The target is the addiction module toxin RelE from Bacteroidota.

Target sequence: MVGRVIWTEKAINDRDDILEYWFERTGSKTYSTKLYTLFKSNLRLILKQPEIGKPTEAADIRIKIIRDYFIFYKISDNNITVLTLWDSRRNPNKLKLK

Starting nanobody, numbered sequentially along the chain: QVQLVESGGGLAKPGGSLRLSCVATGTIYNILALGWYRQAPGKDRELVAEIFTVGLKAYADSVKGRFTISRDDAKNAVYLQMSDLKSEDTAVYYCNILIGGGGGDFGYDQDYWGQGTRVTVSS

The predicted pose of the binder on its target:
Amino acid sequence: MVGRVIWTEKAINDRDDILEYWFERTGSKTYSTKLYTLFKSNLRLILKQPEIGKPTEAADIRIKIIRDYFIFYKISDNNITVLTLWDSRRNPNKLKLK
Amino acid sequence: QVQLVESGGGLAKPGGSLRLSCVATGTIYNILALGWYRQAPGKDRELVAEIFTVGLKAYADSVKGRFTISRDDAKNAVYLQMSDLKSEDTAVYYCNILIGGGGGDFGYDQDYWGQGTRVTVSS
Repeated sequence: MVGRVIWTEKAINDRDDILEYWFERTGSKTYSTKLYTLFKSNLRLILKQPEIGKPTEAADIRIKIIRDYFIFYKISDNNITVLTLWDSRRNPNKLKLK
Repeated sequence: QVQLVESGGGLAKPGGSLRLSCVATGTIYNILALGWYRQAPGKDRELVAEIFTVGLKAYADSVKGRFTISRDDAKNAVYLQMSDLKSEDTAVYYCNILIGGGGGDFGYDQDYWGQGTRVTVSS
């Protein structure tokens, strides 16, 4: 059975916030489009190799790092669930994984 | 650019303890993760412990409950407290620090490795 990438509502909002930040900062969609493509290609890789991300003490949560971003995800049955996208330069106290 | 200085390895007896230290110096942009890997003779390098800057940690199953990773952000340092040492812990231990890509349209994140410190556990 072929699994899917499932986006939580929080992860969708995180992604959109990141892309909007770069559009506003640069005045162009060039980098935000490149970053979106990088997120998508890394999630396709995770779907093919679910254990490629770094493990954590938090059960079932793994981290795929790309540039300065963390993709927090978990593996359930045939699916990869994206919990949040995190800009590593932000205050870690604001990270919510639930 | 980034230099990692490891210390604390050596000879220990089974049941003993060692504390590994690693200090990063140089031009350090955004640290994402700090950790320890090890490589025993004839085996692949394996993760021992890792601490992410968000506070999460990871340990290899073989060291859980015996090893503790910690960091000192002011010194860009990472430590591995090893307790209840066993002969299978004998390996070269490598410090690893992952640094972010710089934001914008810059390069990719980059791993930096120490030269390794030997830990030998024998009776």

Every structure and binding outcome here is a computational prediction, with nothing measured at the bench.

Would L32I+E50L make the nanobody better or worse at binding? Its L32, in CDR1, rests on the target's I65 and F70, while its E50, in CDR2, forms a salt bridge with target K54. The prediction is far worse, and the complex has no reliable pose. Losing the charge pair could be responsible, as could fitting a differently branched side chain against the hydrophobic strands. The two effects cannot be separated here.

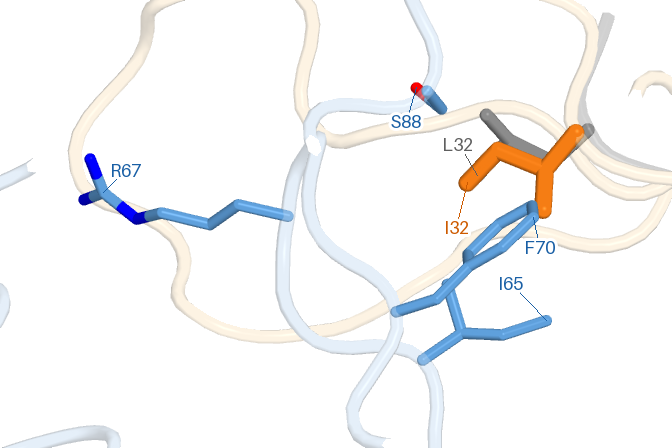
L32I near target I65, R67, F70 and S88, with the old side chain in gray, the new one in orange and target residues in blue. Only one of the repeated predictions is pictured each time, with dashes for its possible hydrogen bonds; the text follows the consensus of the predictions, so the two can differ.

Does D105W+F106E sacrifice binding strength? In CDR3, D105 only grazes target Y31 and R67, and F106 makes a backbone hydrogen bond to R67. No, predicted strength is about the same, and the parent sequence stays. W105 lies against target T30, Y31 and K34 and makes a backbone bond to R67, while E106 finds no steady partner. A gain at one position may offset a loss at the other.

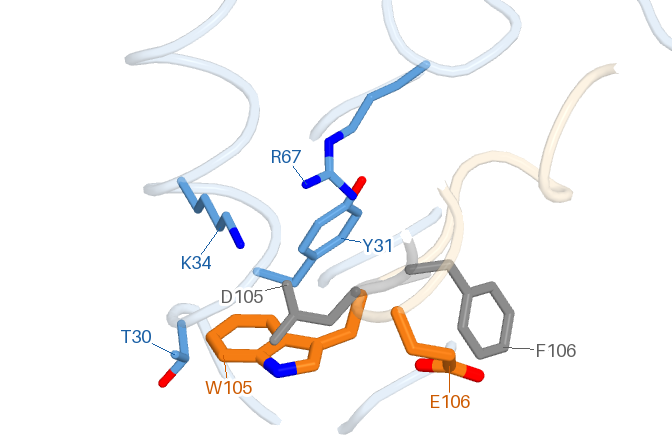
D105W+F106E with target T30, Y31, K34 and R67.

Stronger or weaker: which word fits Y29S, which removes a CDR1 ring that leans on target D68? Weaker, by prediction. The binder can no longer be placed with confidence. Serine is probably too small to replace the ring's packing, or any support it gives the loop.

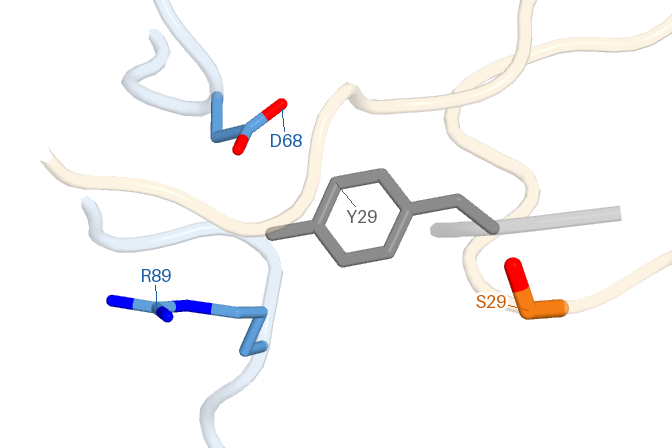
Y29S with target D68 and R89.

Does G102A lose or gain affinity relative to the parent sequence? G102 sits in a run of CDR3 glycines and hydrogen bonds to target D68 through its backbone. It loses a great deal of predicted affinity, and no convincing complex emerges. Since alanine adds only a methyl group, the loop may need a very close fit here, or backbone angles that only glycine adopts easily.

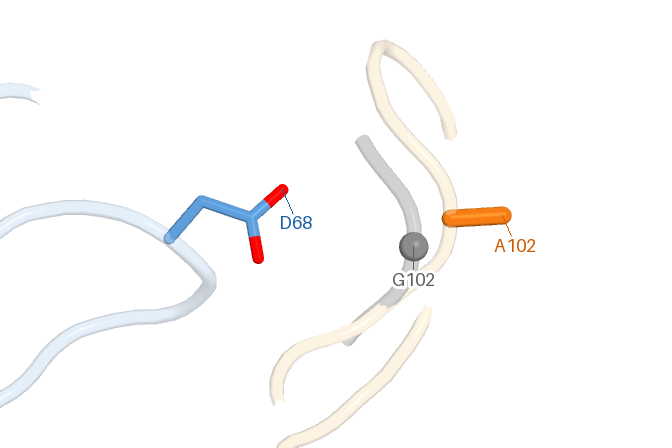
G102A beside target D68.

Would G102S, a polar replacement for the same glycine beside target D68, make binding worse or better? Far worse in the prediction, again without a dependable pose. A hydroxyl could in principle bond to aspartate, but serine fares as poorly as alanine. That suggests the trouble is having a side chain at all.

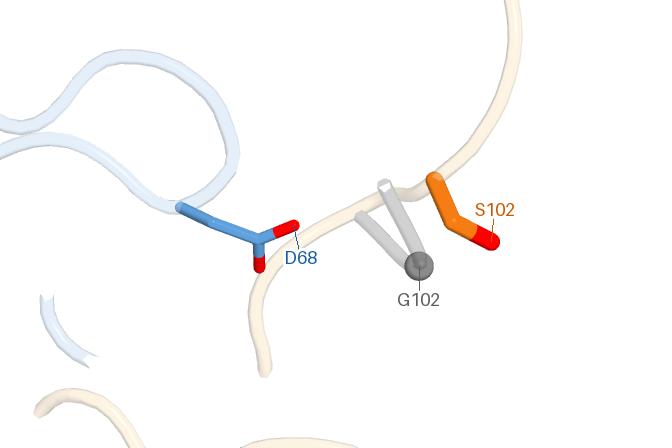
G102S beside target D68.

Does L56S cost binding strength? The binder's L56, in CDR2, sits against the target's T56. Yes, the predicted cost is large, and the binder's placement becomes uncertain. Leucine likely supplies nonpolar cover for this target loop that a short, polar serine cannot.

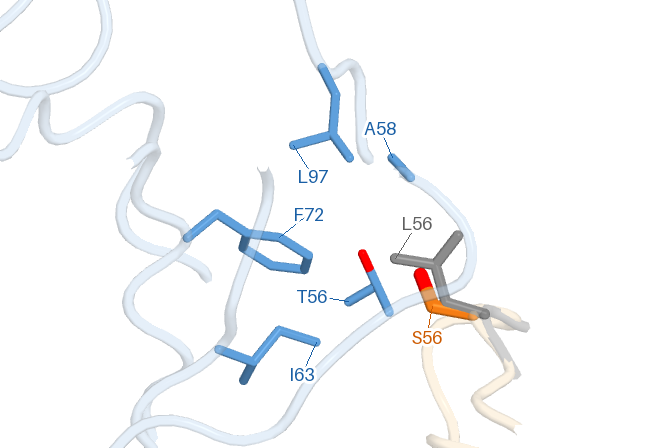
L56S with target T56, A58, I63, F72 and L97.

Is binding stronger or weaker with G104I, at a CDR3 glycine that just brushes the target's helical W22 and Y31? Neither, as the two are predicted to be about equal, and the mutation is not kept. I104 settles against Y31, and the binder's L32, F52 and V54 pick up packing elsewhere. This position apparently has room for a side chain, though the added contact brings no clear benefit.

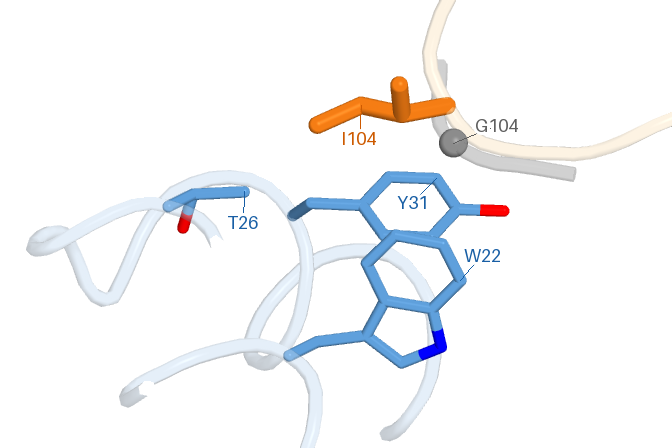
G104I with target W22, T26 and Y31.

Is affinity lost or gained with Y108F, which takes the hydroxyl off a CDR3 tyrosine in faint contact with target L38 and R67? The prediction shows neither gain nor loss, so the parent sequence stands. F108 rests on L38, a natural partner for a nonpolar ring. The hydroxyl seems dispensable.

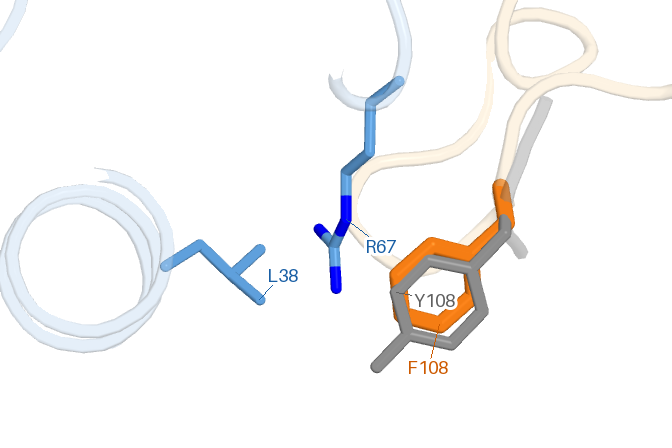
Y108F with target L38 and R67.

Would N30Q make this a better or worse binder? N30, in CDR1, hydrogen bonds to target D68 and S88. Predicted binding is neither better nor worse, and asparagine stays. The longer Q30 bonds to the backbone of S88 and lets go of D68, while the binder's D109 gains a bond to D68's backbone. These shifts may roughly cancel.

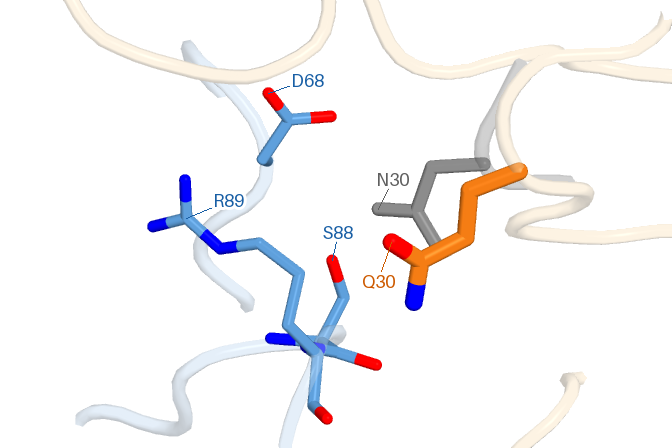
N30Q with target D68, S88 and R89.

Does Y59F+G100N give up binding strength? Y59 in CDR2 lies against target E57, and G100 in CDR3 hardly reaches target R67 and D68. Yes, predicted strength falls sharply, leaving no trustworthy pose to inspect. Asparagine might distort the glycine-rich loop, or the tyrosine's hydroxyl might matter, but neither mutation is tested alone.

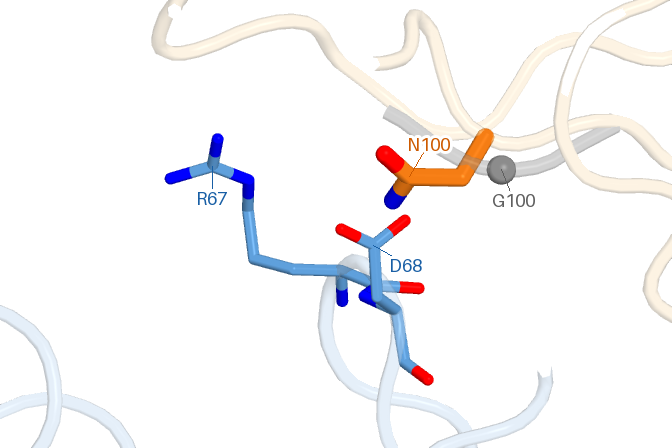
G100N with target R67 and D68.

Which word suits binding after D105P, stronger or weaker? The CDR3 aspartate has only glancing contact with target Y31 and R67. Stronger, the prediction says, and this design becomes the parent sequence. P105 nestles against target W22 and Y31. Elsewhere, binder Y37 gains a hydrogen bond to target K54, and binder N30 loses its bond to target S88. Proline's ring suits aromatic faces and also restricts the backbone. Tryptophan reached Y31 too, with no gain when paired with F106E, so the contact with W22 or a stiffer loop may be what helps.

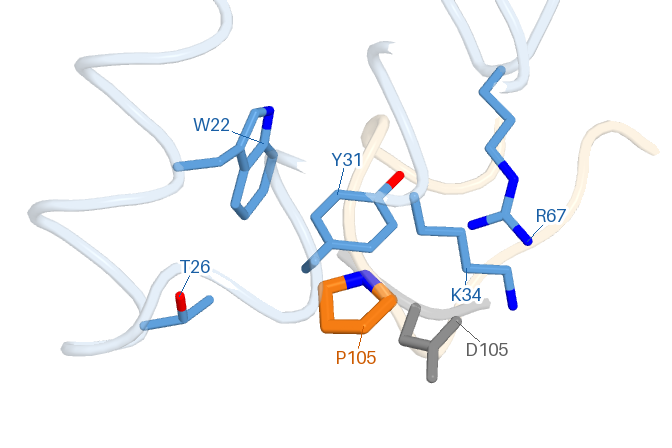
D105P with target W22, T26, Y31, K34 and R67.

Relative to this new parent sequence, does G101E gain or lose affinity? G101 is another CDR3 glycine whose backbone bonds to target D68. It loses heavily in predicted affinity, and no clear binding arrangement remains. A side chain may disturb the loop here, and this one also brings a negative charge toward an aspartate.

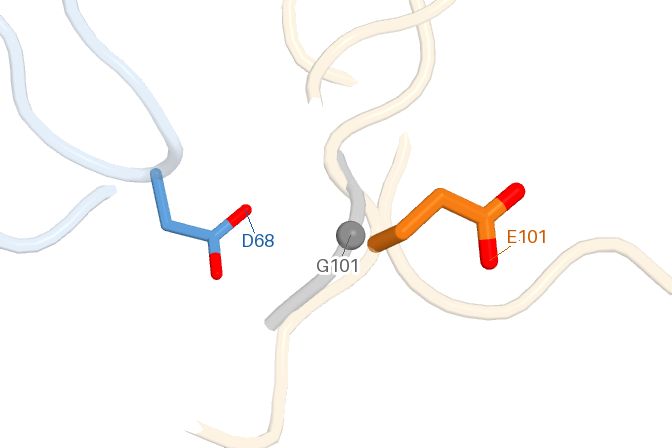
G101E beside target D68.

Would L98M+G102V improve binding or worsen it? In CDR3, L98 contacts target I65, and the backbone of G102 now bonds to target D68 and R89. Modelled binding is far worse. M98 still reaches I65, but V102 has no stable contact, and binder N30 trades its bond to D68 for one to target S88. Valine is the likelier culprit given how alanine and serine fared at this position, although methionine may contribute.

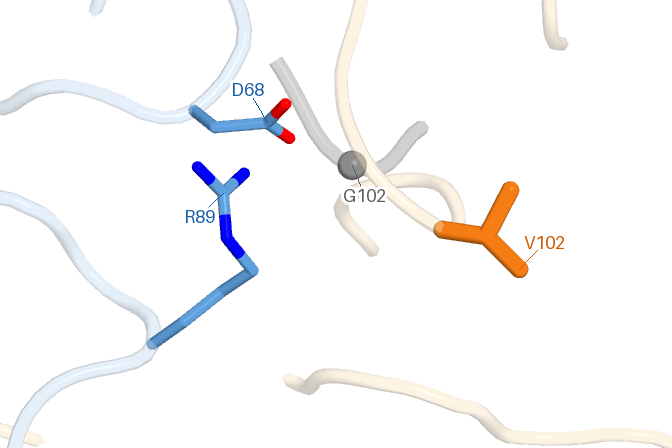
G102V with target D68 and R89.

Does G101A sacrifice strength by adding a methyl group where the binder's backbone meets target D68? Yes, predicted binding weakens. A101 keeps that bond and touches target R67, while binder G107 gains a backbone bond to R67 and binder Y108 stops packing against it. The contacts do not readily explain the loss. With glutamate also unfavorable, the loop's shape probably depends on glycine here.

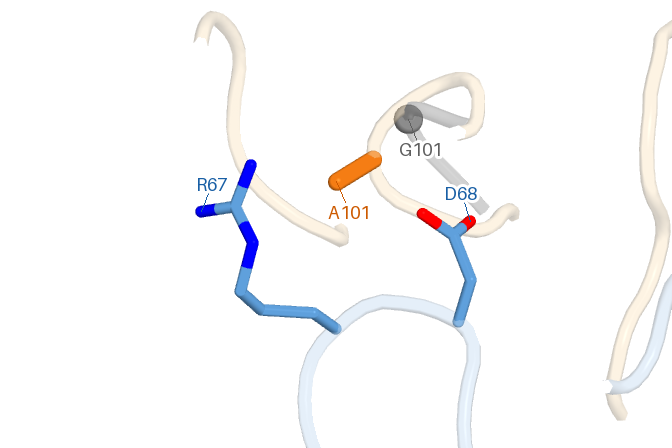
G101A with target R67 and D68.

Stronger or weaker with A58N, at a CDR2 alanine that skims target P55 and T56? Stronger in the prediction, so A58N joins D105P in the parent sequence. N58 packs against P55. Binder N30 regains its bond to target S88 and binder V54 reaches target F72, though binder Y37 loses its bond to target K54 and binder T53 eases off target F70. The longer side chain plausibly closes a gap beside the target loop, where a polar amide could remain in contact with water.

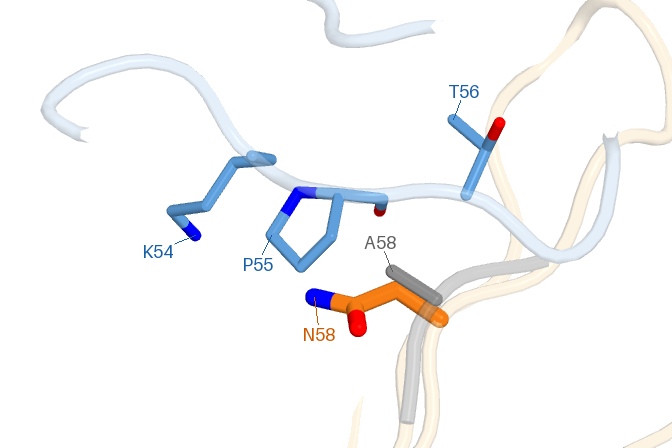
A58N with target K54, P55 and T56.

Does Y108E lose or gain affinity? In the current parent sequence, this CDR3 tyrosine lies against target R67 and hydrogen bonds to it. Neither, as predicted affinity is about level, and the mutation is set aside. E108 forms a salt bridge with R67, which may be worth about as much as the interactions it replaces.

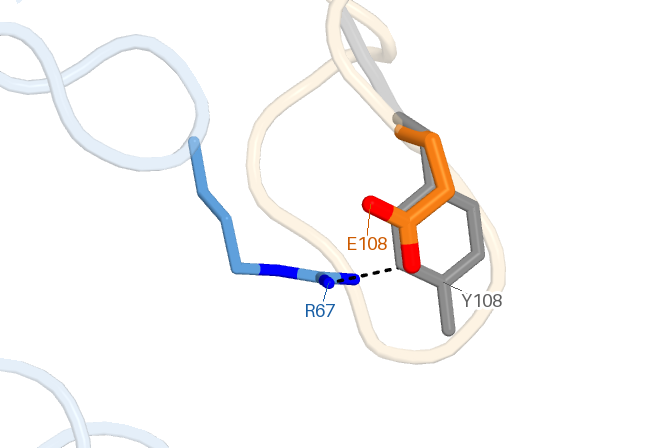
Y108E beside target R67.

Would G101A+G103R leave binding better or worse? Both CDR3 glycines make backbone bonds to target D68, and G103 also bonds to target Y31. Far worse, by prediction. A101 holds on to D68, but R103 makes no lasting contact, and neighboring G104 loses its backbone bonds to target Y31 and R67. Arginine might look like a good partner for D68, yet the loop appears to rearrange instead. G101A alone hurt less in an earlier parent sequence, which suggests that G103R adds to the damage.

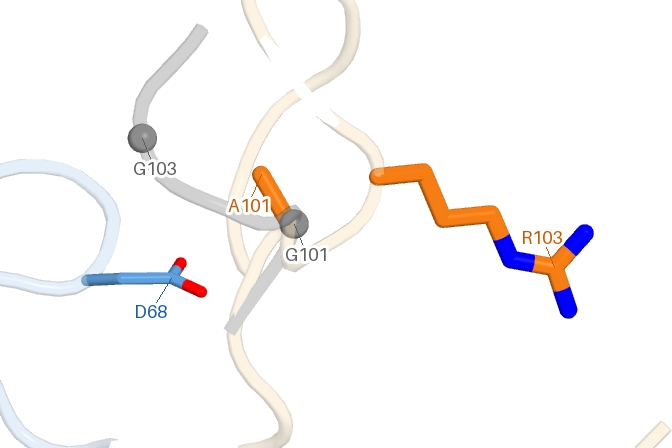
G101A+G103R near target D68, with the old binder laid onto the new pose.

Does T53S+Y108E sacrifice binding strength? T53 in CDR2 lightly touches target F70, S88 and P92, while Y108 in CDR3 packs and bonds with target R67. No, predicted strength improves, and both mutations are kept. S53 has the same faint contacts as threonine, E108 now has no steady partner, and binder K57 gains a further backbone bond to target E57. Since Y108E alone made little difference to the same parent sequence, the gain points to T53S, by itself or in combination. Dropping a methyl group may let CDR2 settle better, but the local contacts do not show why.

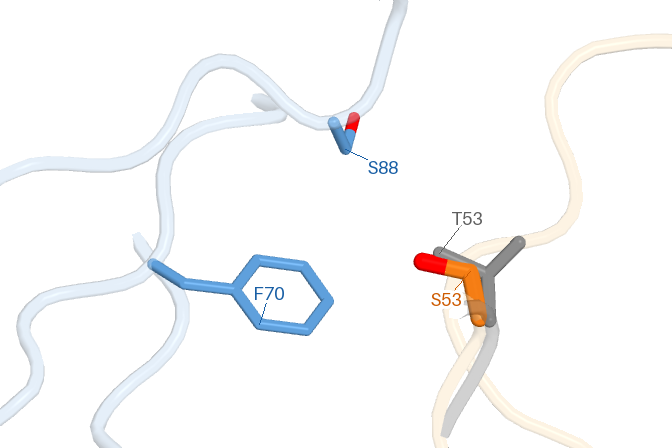
T53S with target F70 and S88.

The best design overall carries T53S+A58N+D105P+Y108E. It is predicted to bind far better than the starting nanobody, with a confidently modelled interface.

Final sequence: QVQLVESGGGLAKPGGSLRLSCVATGTIYNILALGWYRQAPGKDRELVAEIFSVGLKNYADSVKGRFTISRDDAKNAVYLQMSDLKSEDTAVYYCNILIGGGGGPFGEDQDYWGQGTRVTVSS

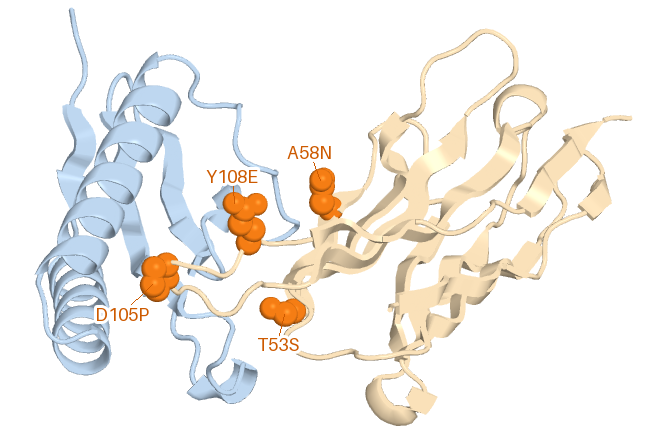
The whole final complex, with the target in pale blue, the binder in pale orange and the side chains that differ from the start as orange spheres.

So what does this target want from a binder? Above all, the predictions favor a CDR3 that meets target D68 with its backbone. Binder G101, G102 and G103 do this, and every design that replaces any of them fares worse, whether the new side chain is small, polar, branched or charged. Just beyond them the loop is more forgiving. Position 104 accepts isoleucine, proline at 105 is favored against target W22 and Y31, and position 108 takes either an aromatic ring or glutamate.

The predictions also favor nonpolar cover for the target's strands, where binder L32, F52, V54 and L98 lie across target I63, I65, F70, F72 and W86. This rests mostly on the modelled contacts, since none of those binder positions is changed alone. Around that patch, the favored binder keeps tyrosine at 29, an amide at 30 near target S88, glutamate at 50 opposite target K54, and leucine at 56 on target T56. Its K57 pairs backbone to backbone with target E57, asparagine at 58 meets target P55, and a small serine suits 53, at least alongside E108.

The changes to avoid, by these predictions, are adding side chains at binder positions 101 to 103, shrinking Y29 or L56 to serine, and the pairs L32I+E50L and Y59F+G100N. An extra contact or salt bridge does not by itself raise predicted affinity, so preserving the backbone's fit around target D68 comes first.